Q: What chemical problem does this site on an Aureimonas PemK/MazF family toxin pose for a nanobody?

A: A short helix, a loop and neighbouring strands mix hydrophobic side chains with charges of both signs. A binder has to cover the greasy parts while finding partners for the polar groups it buries. All structures and outcomes here come from prediction and may not reflect real binding.

Q: These are the sequences, numbered sequentially rather than by an antibody scheme.

Target: MLTAISSATLLRRSPSGTAKRTRRATPIFRRGDIVRVPFPFVETNRTRNRPGLVVSNGTTSSRFGLLWVVMITGAGHEPWPEDVDVGPSHADFGLAIPSRIRVAKIAAISASQASLVGQIDKTILDAVMKRVRAIVGLD

Starting nanobody: QVQLQESGGGLVQPGGSLRLSCAASGSTSSISAMGWYRQAPGKQRELVAAIYDNGGTDYADSVKGRFTISRDNAKNTVYLQMNSLKPEDTAVYYCTAITARRRKAYWGQGTQVTVSS

Modelled complex:
Amino acid sequence: MLTAISSATLLRRSPSGTAKRTRRATPIFRRGDIVRVPFPFVETNRTRNRPGLVVSNGTTSSRFGLLWVVMITGAGHEPWPEDVDVGPSHADFGLAIPSRIRVAKIAAISASQASLVGQIDKTILDAVMKRVRAIVGLD
Amino acid sequence: QVQLQESGGGLVQPGGSLRLSCAASGSTSSISAMGWYRQAPGKQRELVAAIYDNGGTDYADSVKGRFTISRDNAKNTVYLQMNSLKPEDTAVYYCTAITARRRKAYWGQGTQVTVSS
Repeated sequence: MLTAISSATLLRRSPSGTAKRTRRATPIFRRGDIVRVPFPFVETNRTRNRPGLVVSNGTTSSRFGLLWVVMITGAGHEPWPEDVDVGPSHADFGLAIPSRIRVAKIAAISASQASLVGQIDKTILDAVMKRVRAIVGLD
Repeated sequence: QVQLQESGGGLVQPGGSLRLSCAASGSTSSISAMGWYRQAPGKQRELVAAIYDNGGTDYADSVKGRFTISRDNAKNTVYLQMNSLKPEDTAVYYCTAITARRRKAYWGQGTQVTVSS
């Protein structure tokens, strides 16, 4: 009877990733970071890599491996009331095009699937967090 | 603390090709993304292509299928192969890098690409 593969295979390399890429120490993600993460998309029935803004603190990532991420979308689409414009420095923040932060669209994403691509300014982050607090009923 | 040096721009006819290169030097060990933005006169900078430390890539819709980004990790250099160039690709092309330490973009000085008969 085959068992398996050995337990060694099940134990497998630790979390590894290092064998595959020249990645350095994984960054500790912080609130205000802009990341590329897989988001599910209904119209394609698949996930797509999209920009998002981290709104969770670093403890969520370090203890649970998760980020709470609000979606970032292009500024050419119809605005929603809770959107926050990123302004003319979008490229300094690592965003591809003029963008809005769509605070009403939030997801929990594995931190291991995220790539750091930038960070927004504190003024923009404060505006986003004000809307997050209103959405969750903390005023 | 990261310096970026671009090369490979120039004048080319519509339908032609160019290959841009960007070498990163300095404190490169924490680079999480590199890429290319472009800016035409009177317009904001827009992403052309990016490559991330997990190997993923992104392209602007206007260049998909024509441009390819690639990376030589040993040299901390990224390349942009630009095929089937069109007049609307005319812009200054800037290399960029993001590091975990700074979390904002470092920028090269830019290289002009002109697509014109």

The starting design is the reference until a trial beats it. What does D58E+I98L+R103D do?

A: It scores far below the reference. In the reference, CDR2's Asp58 forms a salt bridge with target Arg36, while in CDR3, Ile98 rests on target Val117 and Gly118, and Arg103 pairs with target Asp33. Reversing that last charge could create repulsion, but the variant has no reliable pose to show it.

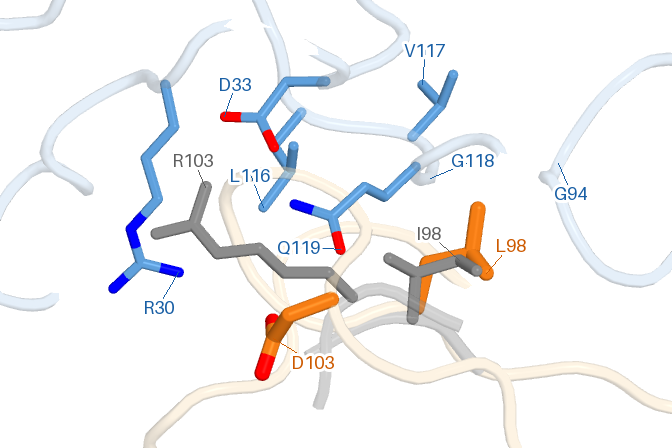
R103D and I98L on the reference pose near target Asp33, Val117 and Gly118, with old side chains gray, new ones orange and target residues blue. The close-ups each come from a single predicted structure, whose polar contacts are dashed; some don't hold up in repeat predictions, and the text doesn't count them.

Q: What about Y52W+D53Y+G55Q+D58N, all in CDR2?

A: This is expected to reduce affinity sharply, and its placement is uncertain. Binder Tyr52 normally lies against target Arg36, Ser115 and Val117, Asp53 meets target Arg23, and Gly55 has no steady partner. Added bulk or the loss of Asp58's charge could be responsible.

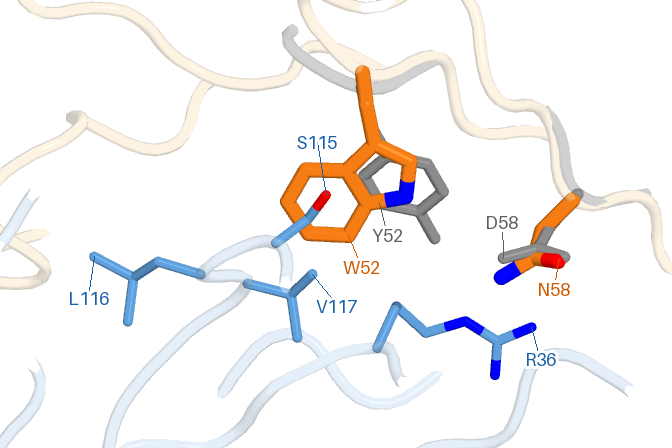
Y52W and D58N on the reference pose, beside target Arg36, Ser115 and Val117.

Q: And A100R+K104G in CDR3?

A: It too scores far below the reference, with no dependable pose. Binder Ala100 only grazes the target, but Lys104 leans on target Phe93 and pairs with target Asp121. Glycine can do neither and may loosen the loop.

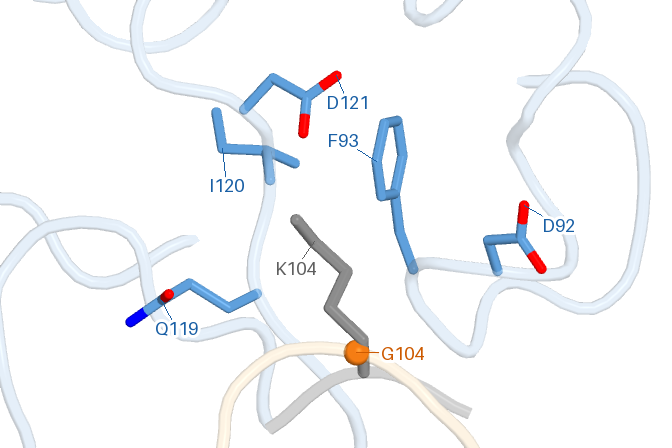
K104G on the reference pose, near target Phe93 and Asp121.

Q: How does S29W+S32G+Y52W+G55W fare?

A: It is expected to reduce affinity greatly. In CDR1, Ser29 brushes target Arg24, and Ser32 hydrogen-bonds to the backbone of target Leu116. Glycine lacks that hydroxyl, and three tryptophans may be hard to accommodate, though no clear pose emerges to test either idea.

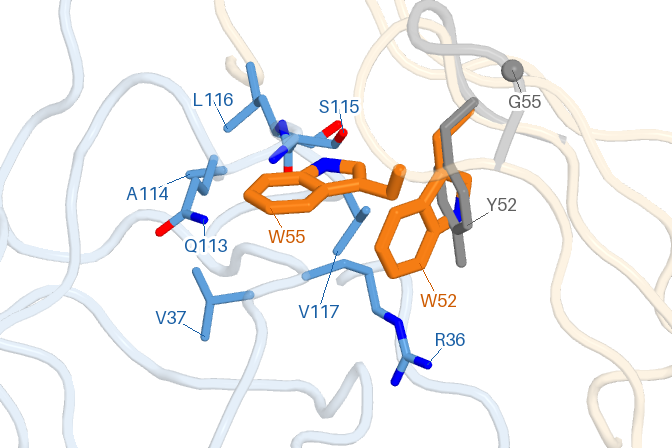
Y52W and G55W on the reference pose, near target Arg36 and Ser115.

Q: What happens with A33R+I98R+T99P?

A: It scores above the reference and replaces it. CDR1's Ala33 hardly reaches target Leu116, whereas the new Arg33 lies on target Val117 and hydrogen-bonds to the backbone of target Gly94. Binder Arg98 keeps isoleucine's contact with target Gly118 and adds bonds to the backbone at target Asp92 and Val117. CDR3's Pro99 loses threonine's faint touch on Leu116.

The pose shifts: framework Tyr37 gains a bond to target Gly94, while binder Ser32 and Arg103 lose theirs to target Leu116 and Ile28. Arginine plausibly suits this surface because its long stem packs while its tip donates hydrogen bonds to carbonyls, but no mutation is tested alone.

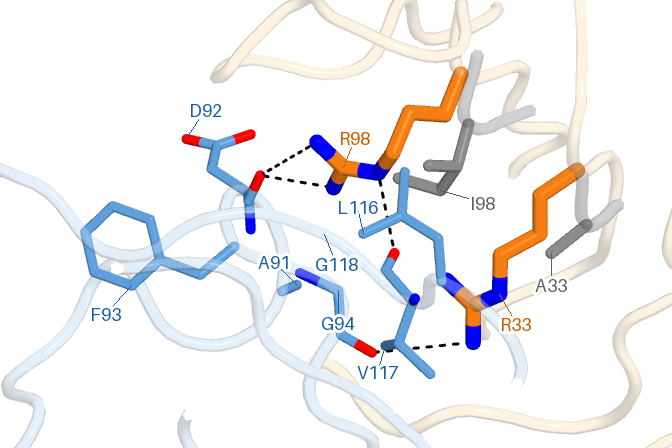
I98R and A33R with target Asp92, Gly94, Val117 and Gly118.

Q: From there, what does R33S+Y52E+N54G+R101K do?

A: A large reduction in affinity is expected, and the pose is unresolved. Serine lacks the reach of binder Arg33, and glutamate removes Tyr52's ring from target Ser115. CDR2's Asn54 has little contact to lose. CDR3's Arg101 pairs with target Asp33 near target Arg30, and lysine keeps its charge.

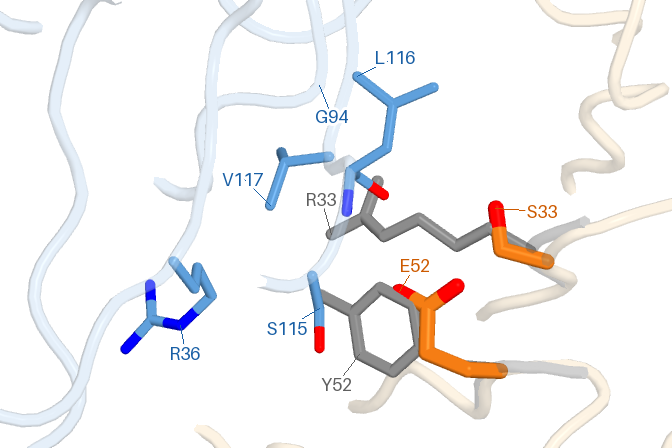
Y52E and R33S on the reference pose, near target Gly94, Ser115 and Val117.

Q: And R33K+Y52L+D58N?

A: This trial scores far below the reference. Lysine keeps binder Arg33's charge but offers fewer hydrogen-bond donors, leucine replaces the ring against target Ser115, and asparagine cannot form a salt bridge with target Arg36. Without a trustworthy pose, any of these could matter.

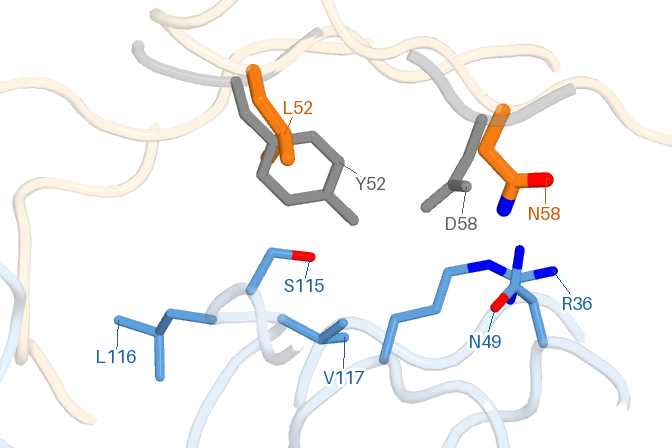
D58N and Y52L near target Arg36 and Ser115.

Q: What about R33N+R98I?

A: It is expected to reduce affinity. Binder Asn33 bonds to the backbone of target Leu116 and Val117 instead of Gly94, while Ile98 still touches target Gly118 but loses both of arginine's hydrogen bonds. The pose moves, gaining contacts with target Arg36 and Ser115 but losing framework contacts with target His90, Leu95 and Pro98. This suggests the arginines together help hold the binder against the helix and loop.

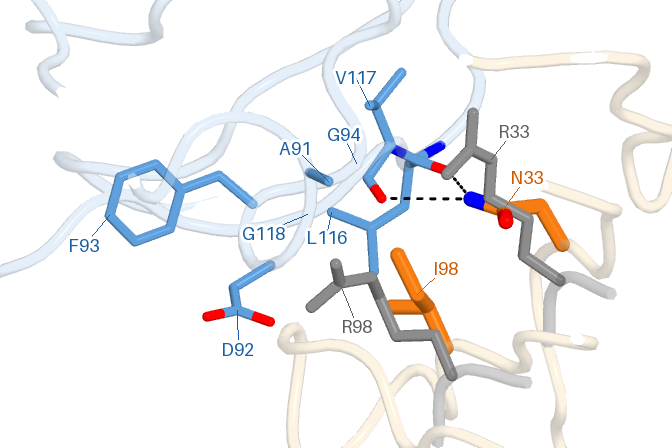
R98I and R33N with target Asp92, Gly94, Leu116 and Val117.

Q: How does S32K+R103S do?

A: It scores above the reference and is carried forward. Binder Ser32 has no steady contact in this pose, whereas lysine reaches target Leu116, probably using its hydrocarbon stem. Binder Ser103 trades arginine's packing on target Gln119 and Asp121 for a bond from its own backbone to Gln119. Binder Tyr52 also regains contact with target Arg36. Either mutation could account for the gain.

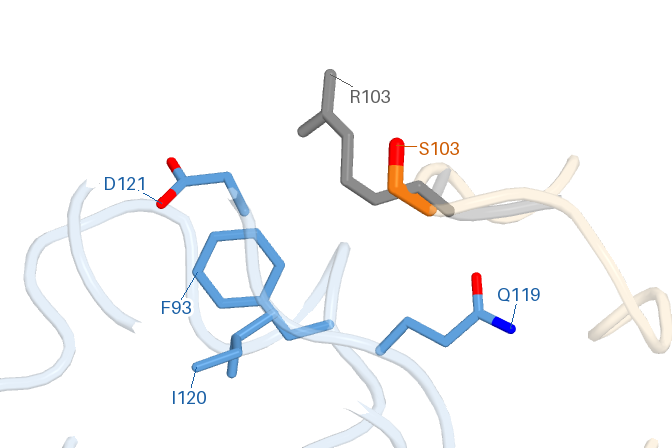
R103S near target Gln119 and Asp121.

Q: What comes of K32Y+R33E+S103A?

A: Affinity is expected to drop steeply, with no convincing pose. Glutamate at binder position 33 cannot donate a hydrogen bond to target Gly94's carbonyl, a plausible cause. Tyrosine also puts a rigid ring where lysine meets target Leu116, while alanine could in principle keep position 103's backbone bond.

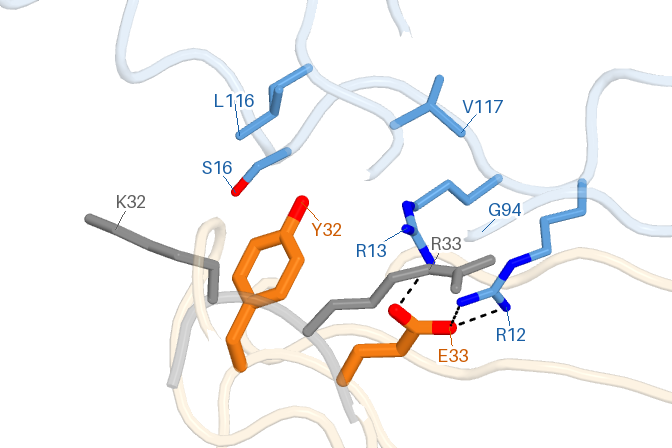
R33E and K32Y with target Gly94, Leu116 and Val117.

Q: And R33L+N54Q+R102N+A105G?

A: It scores far below the reference and cannot be placed reliably. Binder Asn54 and CDR3's Arg102 and Ala105 only skim target Ser115, Gln119 and Asp92, respectively. Arg33 has the most to lose: leucine might cover target Val117, but its side chain cannot bond to target Gly94.

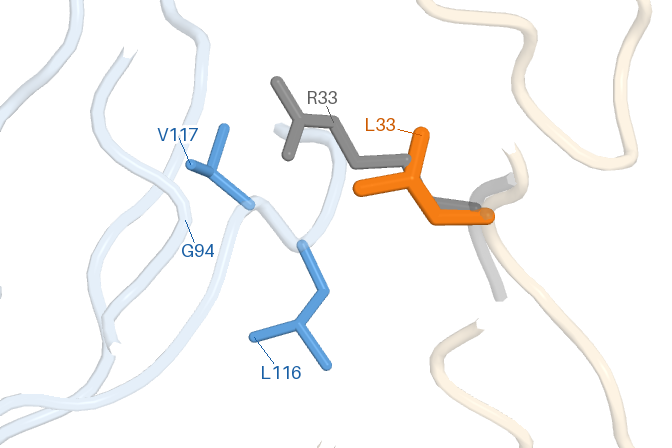
R33L on the reference pose, near target Gly94 and Val117.

Q: What does T57I+P99T+R101K+R102S do?

A: It is expected to enhance affinity and becomes the reference. CDR2's Thr57 only brushes target Arg36, but Ile57 bonds to it through the binder's backbone, so any side-chain effect is probably indirect. Binder Asn54 gains a bond to target Ser115. Lys101 and Ser102 make no steady contact, and losing Arg101's approach to target Arg30 may ease repulsion. Thr99, like proline, just grazes target Leu116.

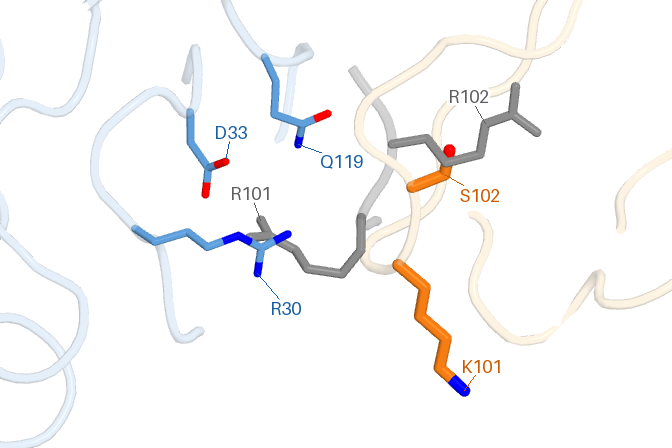
R102S and R101K near target Arg30, Asp33 and Gln119.

Q: What about K32Y+D58G?

A: It scores far below the reference, without a settled pose. Binder Lys32 gives way to a ring beside target Leu116, and glycine removes both Asp58's packing and its salt bridge with target Arg36. Each position also changes in other losing trials, but never alone.

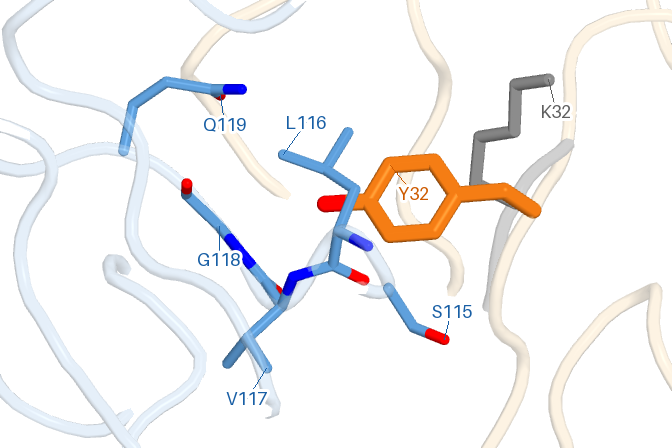
K32Y on the reference pose, near target Leu116.

Q: And R33S+T99K+A100T?

A: This is expected to reduce affinity substantially. Binder Ser33 holds neither target Gly94 nor Val117, and Lys99 and Thr100 lose the light contacts with target Leu116. Framework Tyr37 loses its Gly94 bond too, and new contacts with target Phe93, Ala96 and Pro98 apparently do not compensate.

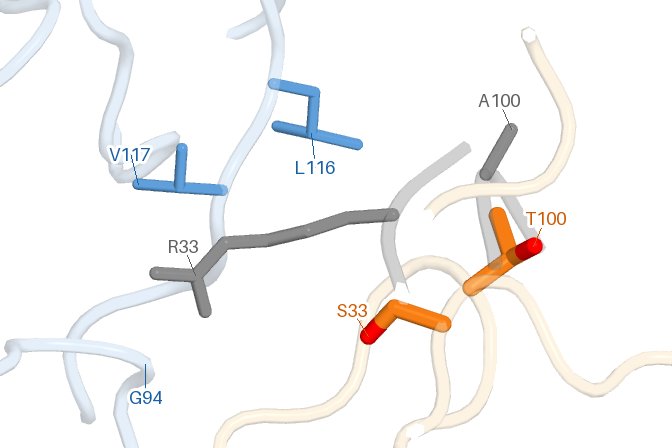
R33S and A100T near target Gly94, Leu116 and Val117.

Q: How does R33T+I57T fare?

A: It scores below the reference. Binder Thr33 bonds to the backbone of target Leu116 instead of Gly94, and Thr57 loses the bond to target Arg36. Framework Tyr37 lets go of target Gly94 and Leu95 and bonds to target Ala91. As with asparagine, a short polar side chain at position 33 finds the strand but seems unable to hold the loop.

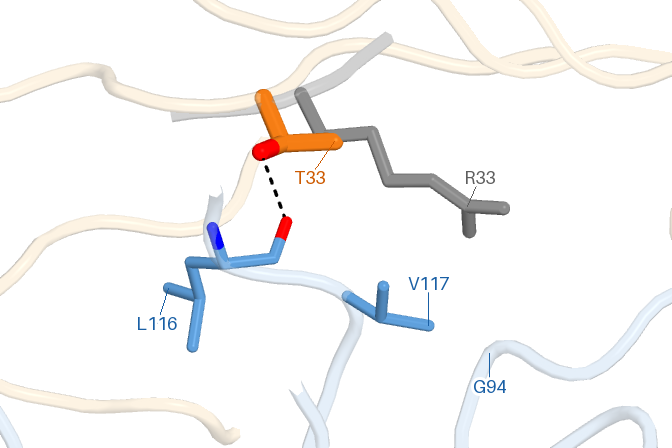
R33T with target Gly94, Leu116 and Val117.

Q: Which design is best overall?

A: The one carrying S32K+A33R+T57I+I98R+R101K+R102S+R103S, which scores far above the start and has a confidently predicted interface.

Final nanobody: QVQLQESGGGLVQPGGSLRLSCAASGSTSSIKRMGWYRQAPGKQRELVAAIYDNGGIDYADSVKGRFTISRDNAKNTVYLQMNSLKPEDTAVYYCTARTAKSSKAYWGQGTQVTVSS

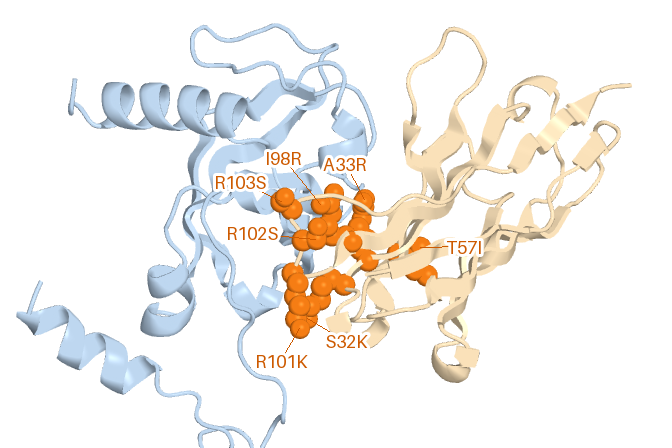
The final complex, with the target pale blue, the binder pale orange and side chains that differ from the start as orange spheres.

Q: What does this target want from a binder?

A: The predictions favor long hydrogen-bond donors that reach its backbone: binder Arg33 for target Gly94, and binder Arg98 for target Asp92 and Val117. Around them, binder Lys32 covers target Leu116, Tyr52 lies across target Arg36, Ser115 and Val117, Asn54 bonds to Ser115, and acidic Asp58 joins Ile57's backbone in holding Arg36. Framework Tyr37, Gln44, Arg45, Leu47 and Trp107 engage the target's helix and loop from His90 to Ala96, though no trial varies them.

The predictions disfavor replacing binder Arg33, Tyr52 or Asp58, or putting tyrosine at position 32, while positions 101 to 103 do not need arginine. Because every trial combines mutations, these preferences remain inferences.